User: A phenylalanine sits on a loop of my target, a TfoX/Sxy family protein from Actinomycetes, among several methionines. How does this 63-residue minibinder meet it?

Target: MGDDTADRIRAMLPVPWREKAMFGGLSFMVDDKMLLNVRRGGDLLVRVDPERSEKLVAEHGVAVAEMGAGRSMGPSWLTVPAEQFAGDEQLRVWLDEALAFNRQAVAHPRRRR

Starting binder: MKTKEERRAETKRIVDIFADMIKEDIPDIEELAAFLRAFAAQFKGEPDAELIAEAFEEWIRNN

Predicted starting complex, target first:
């Protein structure tokens, strides 16, 4: 059942991507950056524009992700429970948010070779 | 299929990308290092957990 979420994302992504089983789930990588991680428990870990984080949390009842013994990952990282992307239009909202921020991050210098 | 060295290199690449992304949200290097260590520790017992932790420690050393 958790792999249905990945299939939905594969069908909906409008750009090339790569997948890596890592960080407790399946990471979708776009333009050499993490777009989101489909967690083994069915939630999404989604990277969004930090300037939109509070609004998205308030609108959708989601939370800033806490990992590493309850440490916040910062405002860009939201945990989205399965009920918040049950419909394809809801999932599309999260994909659009992640893709929008992923495009901004491409403009930043990277430290890798 | 992949060798351990190939998996290590791939893991390092992804860890570097992730750490660089988190640094934008946690710019203080000491706080970032504490987060990355705690983050990596939560995957203890999962495949490649040691490679992930090793890669984060290497990133911290180089930054």
């Amino acid at each position: 059942m958790g792999d249905d979420t990945a299939d939905r994302i594969r069908a909906m992504l409008p750009v090339p991507w790569r997948e890596k089983a890592m960080f407790g789930g399946l990471s979708f990588m776009v333009d050499d950056k993490m777009l989101l991680n489909v967690r083994r428990g069915g939630d999404l870990l989604v990277r969004v524009d930090p300037e939109r984080s509070e609004k998205l949390v308030a609108e959708h009842g989601v939370a800033v992700a806490e990992m590493g013994a309850g440490r916040s990952m910062g405002p860009s990282w939201l945990t989205v429970p399965a009920e918040q992307f049950a419909g394809d239009e809801q999932l599309r909202v999260w994909l659009d948010e992640a893709l929008a921020f992923n495009r901004q991050a491409v403009a930043h210098p990277r430290r890798r070779r | 299929m992949k060798t351990k060295e190939e998996r290590r290199a791939e893991t390092k690449r992804i860890v570097d990308i992730f750490a660089d992304m988190i640094k934008e949200d946690i710019p203080d290097i000491e706080e970032l290092a504490a987060f990355l260590r705690a983050f990596a520790a939560q995957f203890k017992g999962e495949p490649d957990a040691e490679l992930i932790a090793e890669a984060f420690e290497e990133w911290i050393r180089n930054n």

Advisor: That residue, the target's Phe23, touches all three binder helices. Nearby, the target offers Trp77, exposed loop backbone and several charged side chains. All structures and binding effects here are inferred by computation, not observed.

User: What happens on changing the binder's phenylalanine 43 to aspartate?

Advisor: The change is computed to be neutral, so the parent sequence, the best design so far, stays. In helix 2, Phe43 rests against the target's Phe23 and Gly24. Aspartate touches Met22 and Phe23 and hydrogen-bonds to the backbone of Phe23 and Gly24, perhaps offsetting losses elsewhere, including a salt bridge to the target's Arg47.

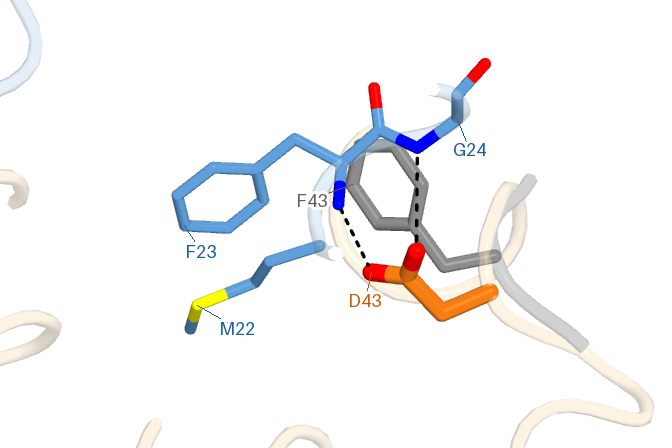
Phenylalanine 43 to aspartate near Met22, Phe23 and Gly24, with the old side chain gray, the new orange and the target blue. The close-ups each come from a single predicted structure, whose polar contacts are dashed; the description keeps to bonds found in a majority of the models.

User: And phenylalanine 39 to isoleucine?

Advisor: It is predicted to impair binding. Phe39, in helix 2, lies against the target's Phe23 and Met67. The variant has no reliable pose, but a shorter, branched side chain may fail to span those two.

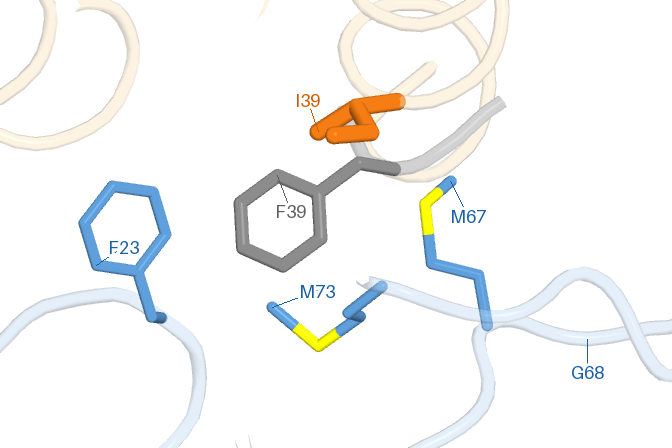
Phenylalanine 39 to isoleucine, with the target's Phe23, Met67 and Met73.

User: Isoleucine 17 to glutamine?

Advisor: This is computed to be unfavorable. Ile17, in helix 1, contacts the target's Met29 and Asp32. Glutamine leaves the binder's placement uncertain; an amide is plausibly a poorer partner for methionine.

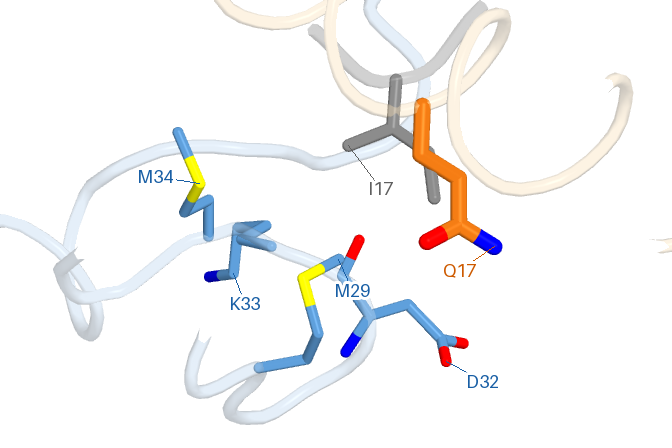
Isoleucine 17 to glutamine, with the target's Met29 and Asp32.

User: What about alanine 34 to phenylalanine?

Advisor: The change is predicted to impair binding. Ala34, in helix 2, only grazes the target's Arg71. With phenylalanine no dependable complex emerges, and so faint a contact does not explain why.

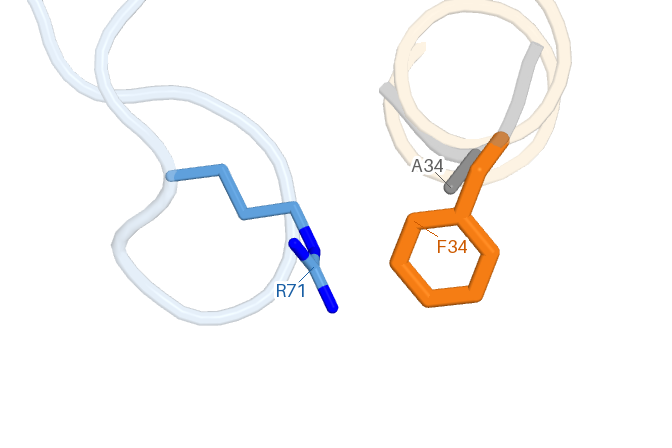
Alanine 34 to phenylalanine, with the target's Arg71.

User: Isoleucine 52 to glutamate?

Advisor: Predicted binding is essentially unchanged, and the change is not kept. From helix 3, Ile52 touches the target's Met22. Glutamate retains that contact and hydrogen-bonds to the Phe23 backbone, while the binder's Asp25 loses its bond to the backbone of the target's Ser76.

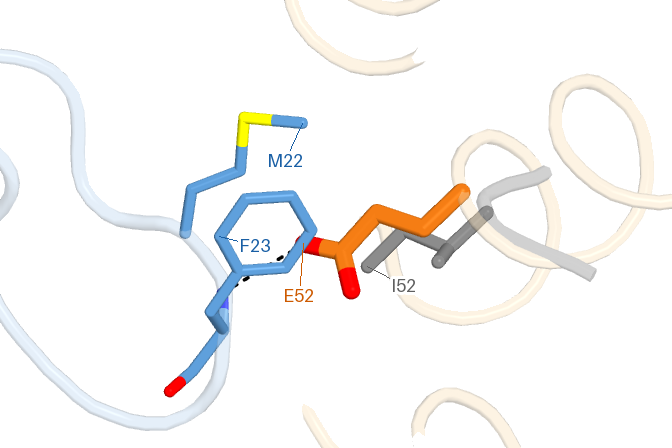
Isoleucine 52 to glutamate, with the target's Met22 and Phe23.

User: How does aspartate 25 to isoleucine fare?

Advisor: It is computed to be unfavorable. Asp25, in helix 1, sits against the target's Gly74 and Pro75 and hydrogen-bonds to both the backbone and side chain of Ser76. An isoleucine side chain can make neither bond, which may be why its pose is unresolved.

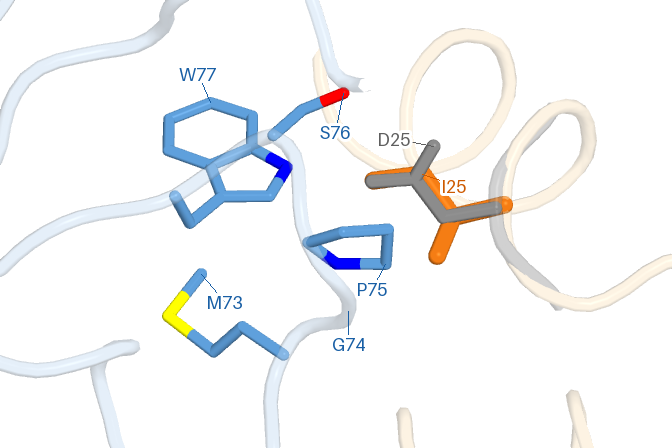
Aspartate 25 to isoleucine, with the target's Gly74, Pro75 and Ser76.

User: Phenylalanine 35 to glutamate?

Advisor: This is predicted to impair binding. Phe35, in helix 2, leans on the target's Arg71 and Met73. Glutamate could in principle pair with the arginine, but no trustworthy pose results. A charge beside methionine may be costly.

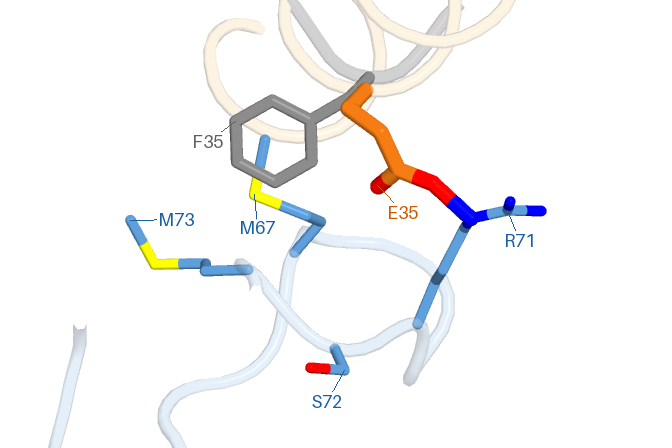
Phenylalanine 35 to glutamate, with the target's Met67, Arg71 and Met73.

User: Isoleucine 22 to aspartate?

Advisor: The change is computed to be unfavorable. Ile22, in helix 1, packs against the target's Trp77. The variant cannot be placed with confidence; aspartate probably covers the ring poorly and resists being shielded from water.

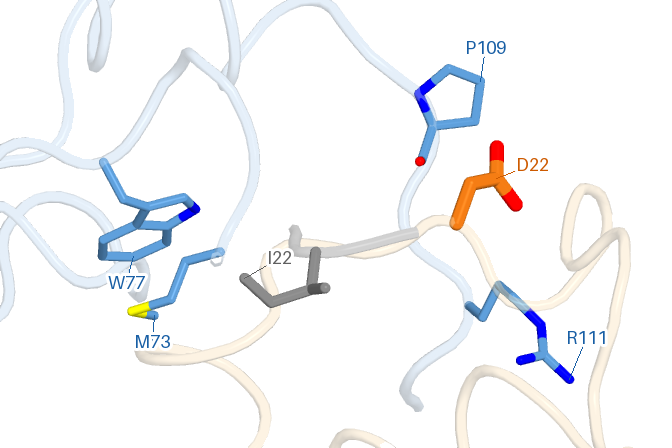
Isoleucine 22 to aspartate, with the target's Met73 and Trp77.

User: Methionine 21 to tyrosine?

Advisor: Tyrosine is predicted to impair binding. Met21 reaches from helix 1 in among the target's Lys33, Met34, Arg47 and Trp77. A rigid ring may not fit there, although the variant's pose is too uncertain to tell.

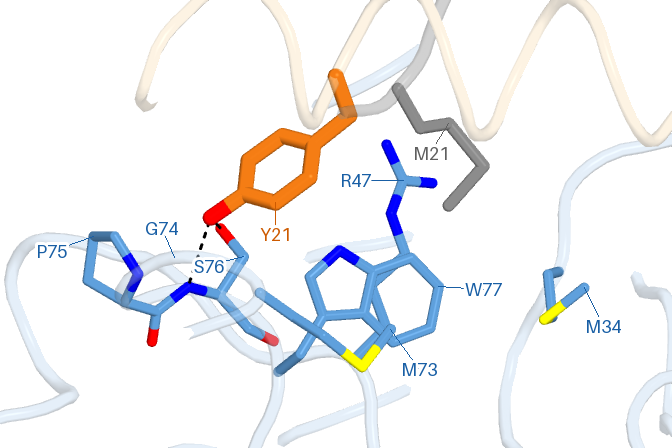
Methionine 21 to tyrosine, with the target's Met34, Arg47 and Trp77.

User: And methionine 21 to glutamine?

Advisor: Glutamine is predicted to improve binding, and it enters the parent sequence. It keeps all four of methionine's contacts and adds a hydrogen bond to the backbone of the target's Met34. This spot seems to suit a slender, flexible side chain with a polar tip.

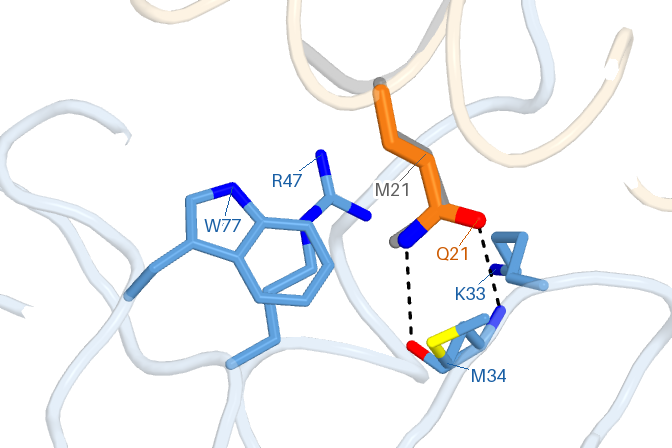
Methionine 21 to glutamine, with the target's Lys33, Met34, Arg47 and Trp77.

User: Phenylalanine 35 to serine?

Advisor: This is computed to be strongly favorable and is carried forward. In the current parent, Phe35 touches the target's Met67, Arg71, Ser72 and Met73; serine touches only Met67. However, the binder's Ile22 now reaches Met67, and its Phe39 gains Met73 and a backbone-to-backbone hydrogen bond with Met67, though Gln42 loses its bond to the target's Gly68. A small, uncharged residue may let this target loop settle closer, as the longer, charged glutamate would not.

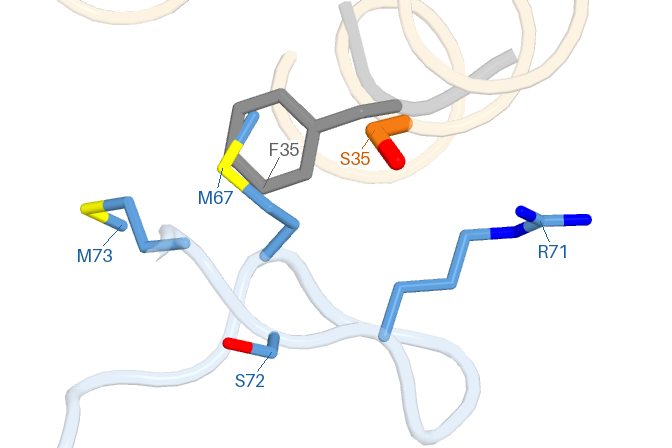
Phenylalanine 35 to serine, with the target's Met67, Arg71, Ser72 and Met73.

User: Arginine 13 to glutamate?

Advisor: The change is predicted to improve binding and joins the parent sequence. Arg13, in helix 1, by now only brushes the target's Asp32. Glutamate forms a salt bridge with the target's Arg18, so charge complementarity is a likely reason. The binder's Asp20 and Glu24 also gain contacts with the target's His108.

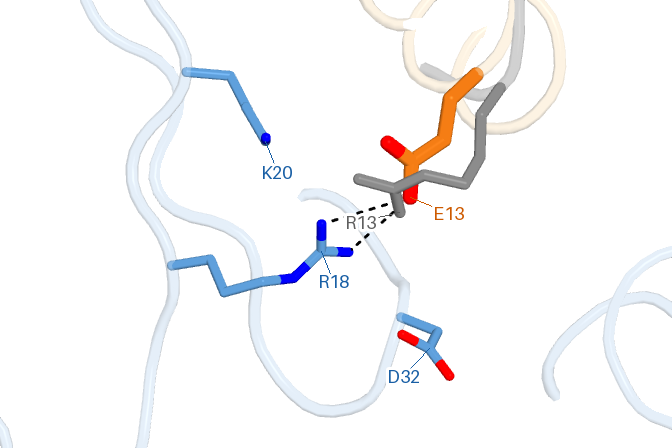
Arginine 13 to glutamate, with the target's Arg18, Lys20 and Asp32.

User: Isoleucine 17 to tyrosine?

Advisor: It is predicted to impair binding severely. Ile17 now nestles against the target's Met29, Asp32 and Lys33, whereas tyrosine holds no consistent contact. The binder's Gln21 also loses its bond to Met34, suggesting that the bulky ring disturbs the neighboring fit.

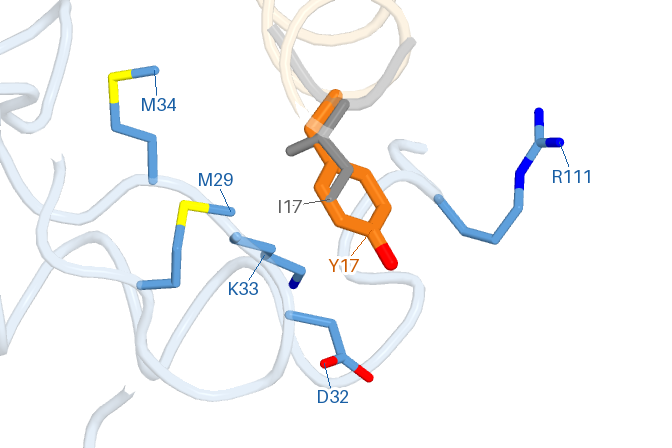
Isoleucine 17 to tyrosine, with the target's Met29, Asp32, Lys33 and Met34.

User: Aspartate 20 to glutamine?

Advisor: The change is computed to be neutral, and the parent sequence stays. Asp20, in helix 1, touches the target's His108 and pairs with Arg111. Glutamine makes no lasting contact, and the binder's Glu24 lets go of His108 too, so these interactions appear dispensable.

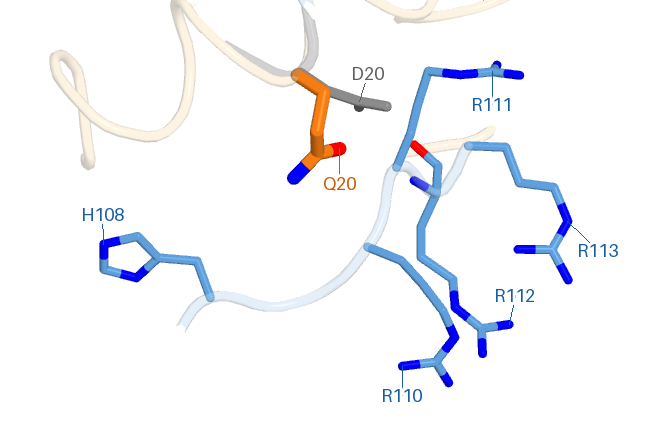
Aspartate 20 to glutamine, with the target's His108 and Arg111.

User: Glutamate 13 to phenylalanine?

Advisor: This is computed to be unfavorable. The salt bridge to the target's Arg18 disappears, and the ring merely skims Arg18, Asp32 and Arg110, apparently too little to compensate.

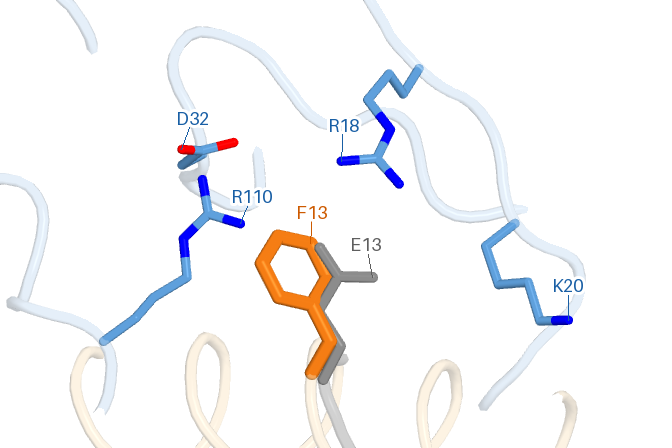
Glutamate 13 to phenylalanine, with the target's Arg18, Asp32 and Arg110.

User: Glutamate 10 to aspartate?

Advisor: Predicted binding stays about the same, so the change is not adopted. In this parent, Glu10 of helix 1 hardly reaches the target's Lys20 and Met22. Aspartate forms a salt bridge with Lys20, but that pair seems to add little.

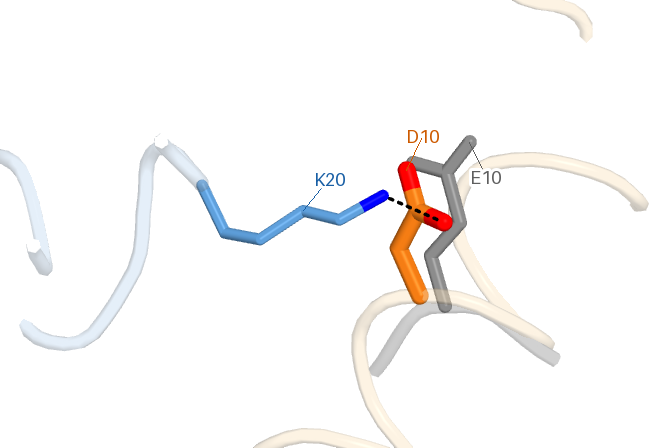
Glutamate 10 to aspartate, with the target's Lys20.

User: Isoleucine 17 to glutamate?

Advisor: The change is computed to be highly unfavorable. Packing against the target's Met29, Asp32 and Lys33 gives way to a negative charge near Asp32, which is also negative. Repulsion probably compounds the loss of a compact nonpolar side chain, which glutamine and tyrosine also fail to supply.

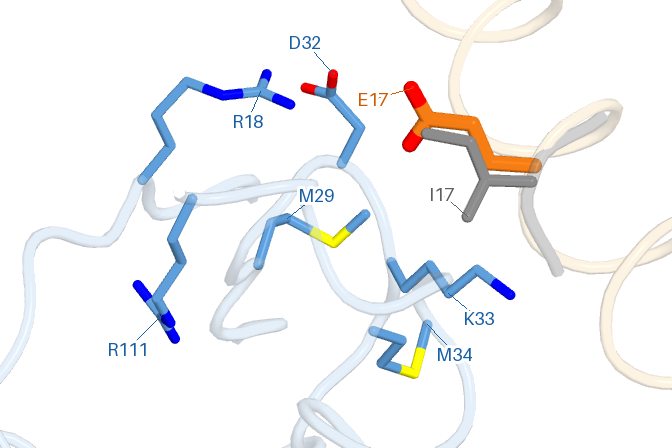
Isoleucine 17 to glutamate, with the target's Met29, Asp32 and Lys33.

User: Phenylalanine 43 to tyrosine?

Advisor: It is predicted to impair binding. Tyrosine still touches the target's Phe23 and hydrogen-bonds to its backbone, but loses Gly24. Both phenylalanine and aspartate engage Gly24, so that contact may matter.

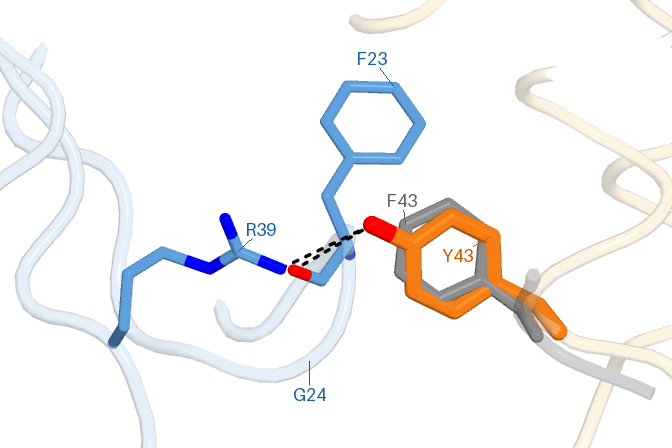
Phenylalanine 43 to tyrosine, with the target's Phe23 and Gly24.

User: Which design comes out best overall?

Advisor: The one combining methionine 21 to glutamine, phenylalanine 35 to serine and arginine 13 to glutamate. It is predicted to bind far better than the start, with a confidently modelled interface.

Final binder: MKTKEERRAETKEIVDIFADQIKEDIPDIEELAASLRAFAAQFKGEPDAELIAEAFEEWIRNN

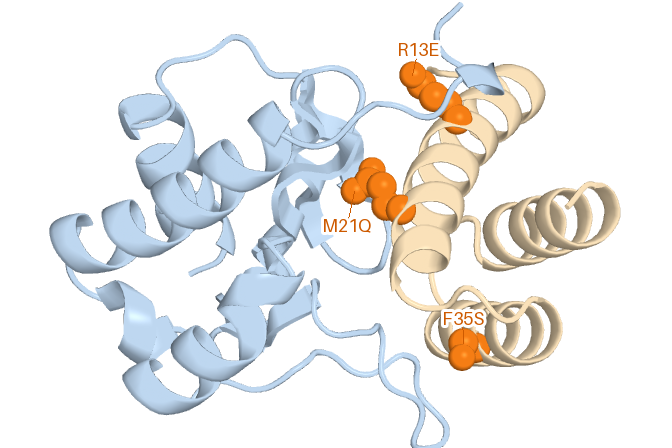
The final complex, target pale blue and binder pale orange, with side chains that differ from the start as orange spheres.

User: What does this target want from a binder?

Advisor: The predictions favor a nonpolar center: the binder's Phe39 against the target's Phe23 and Met67, Ile17 against Met29, and Ile22 against Trp77. The binder's Ile14, Phe18 and Phe56 also surround Phe23, though they are untested.

Around that center, they favor slender Gln21 bonding to the target's Met34 backbone, Asp25 bonding to Ser76, Glu13 facing Arg18, and a small, uncharged residue at 35. Binder position 43 accepts phenylalanine or aspartate, and positions 10, 20 and 52 tolerate the changes tried.

On the binder, they disfavor aromatic rings at 13, 17, 21, 34 and 35, acids at 17, 22 and 35, glutamine at 17, isoleucine at 25 or 39, and tyrosine at 43.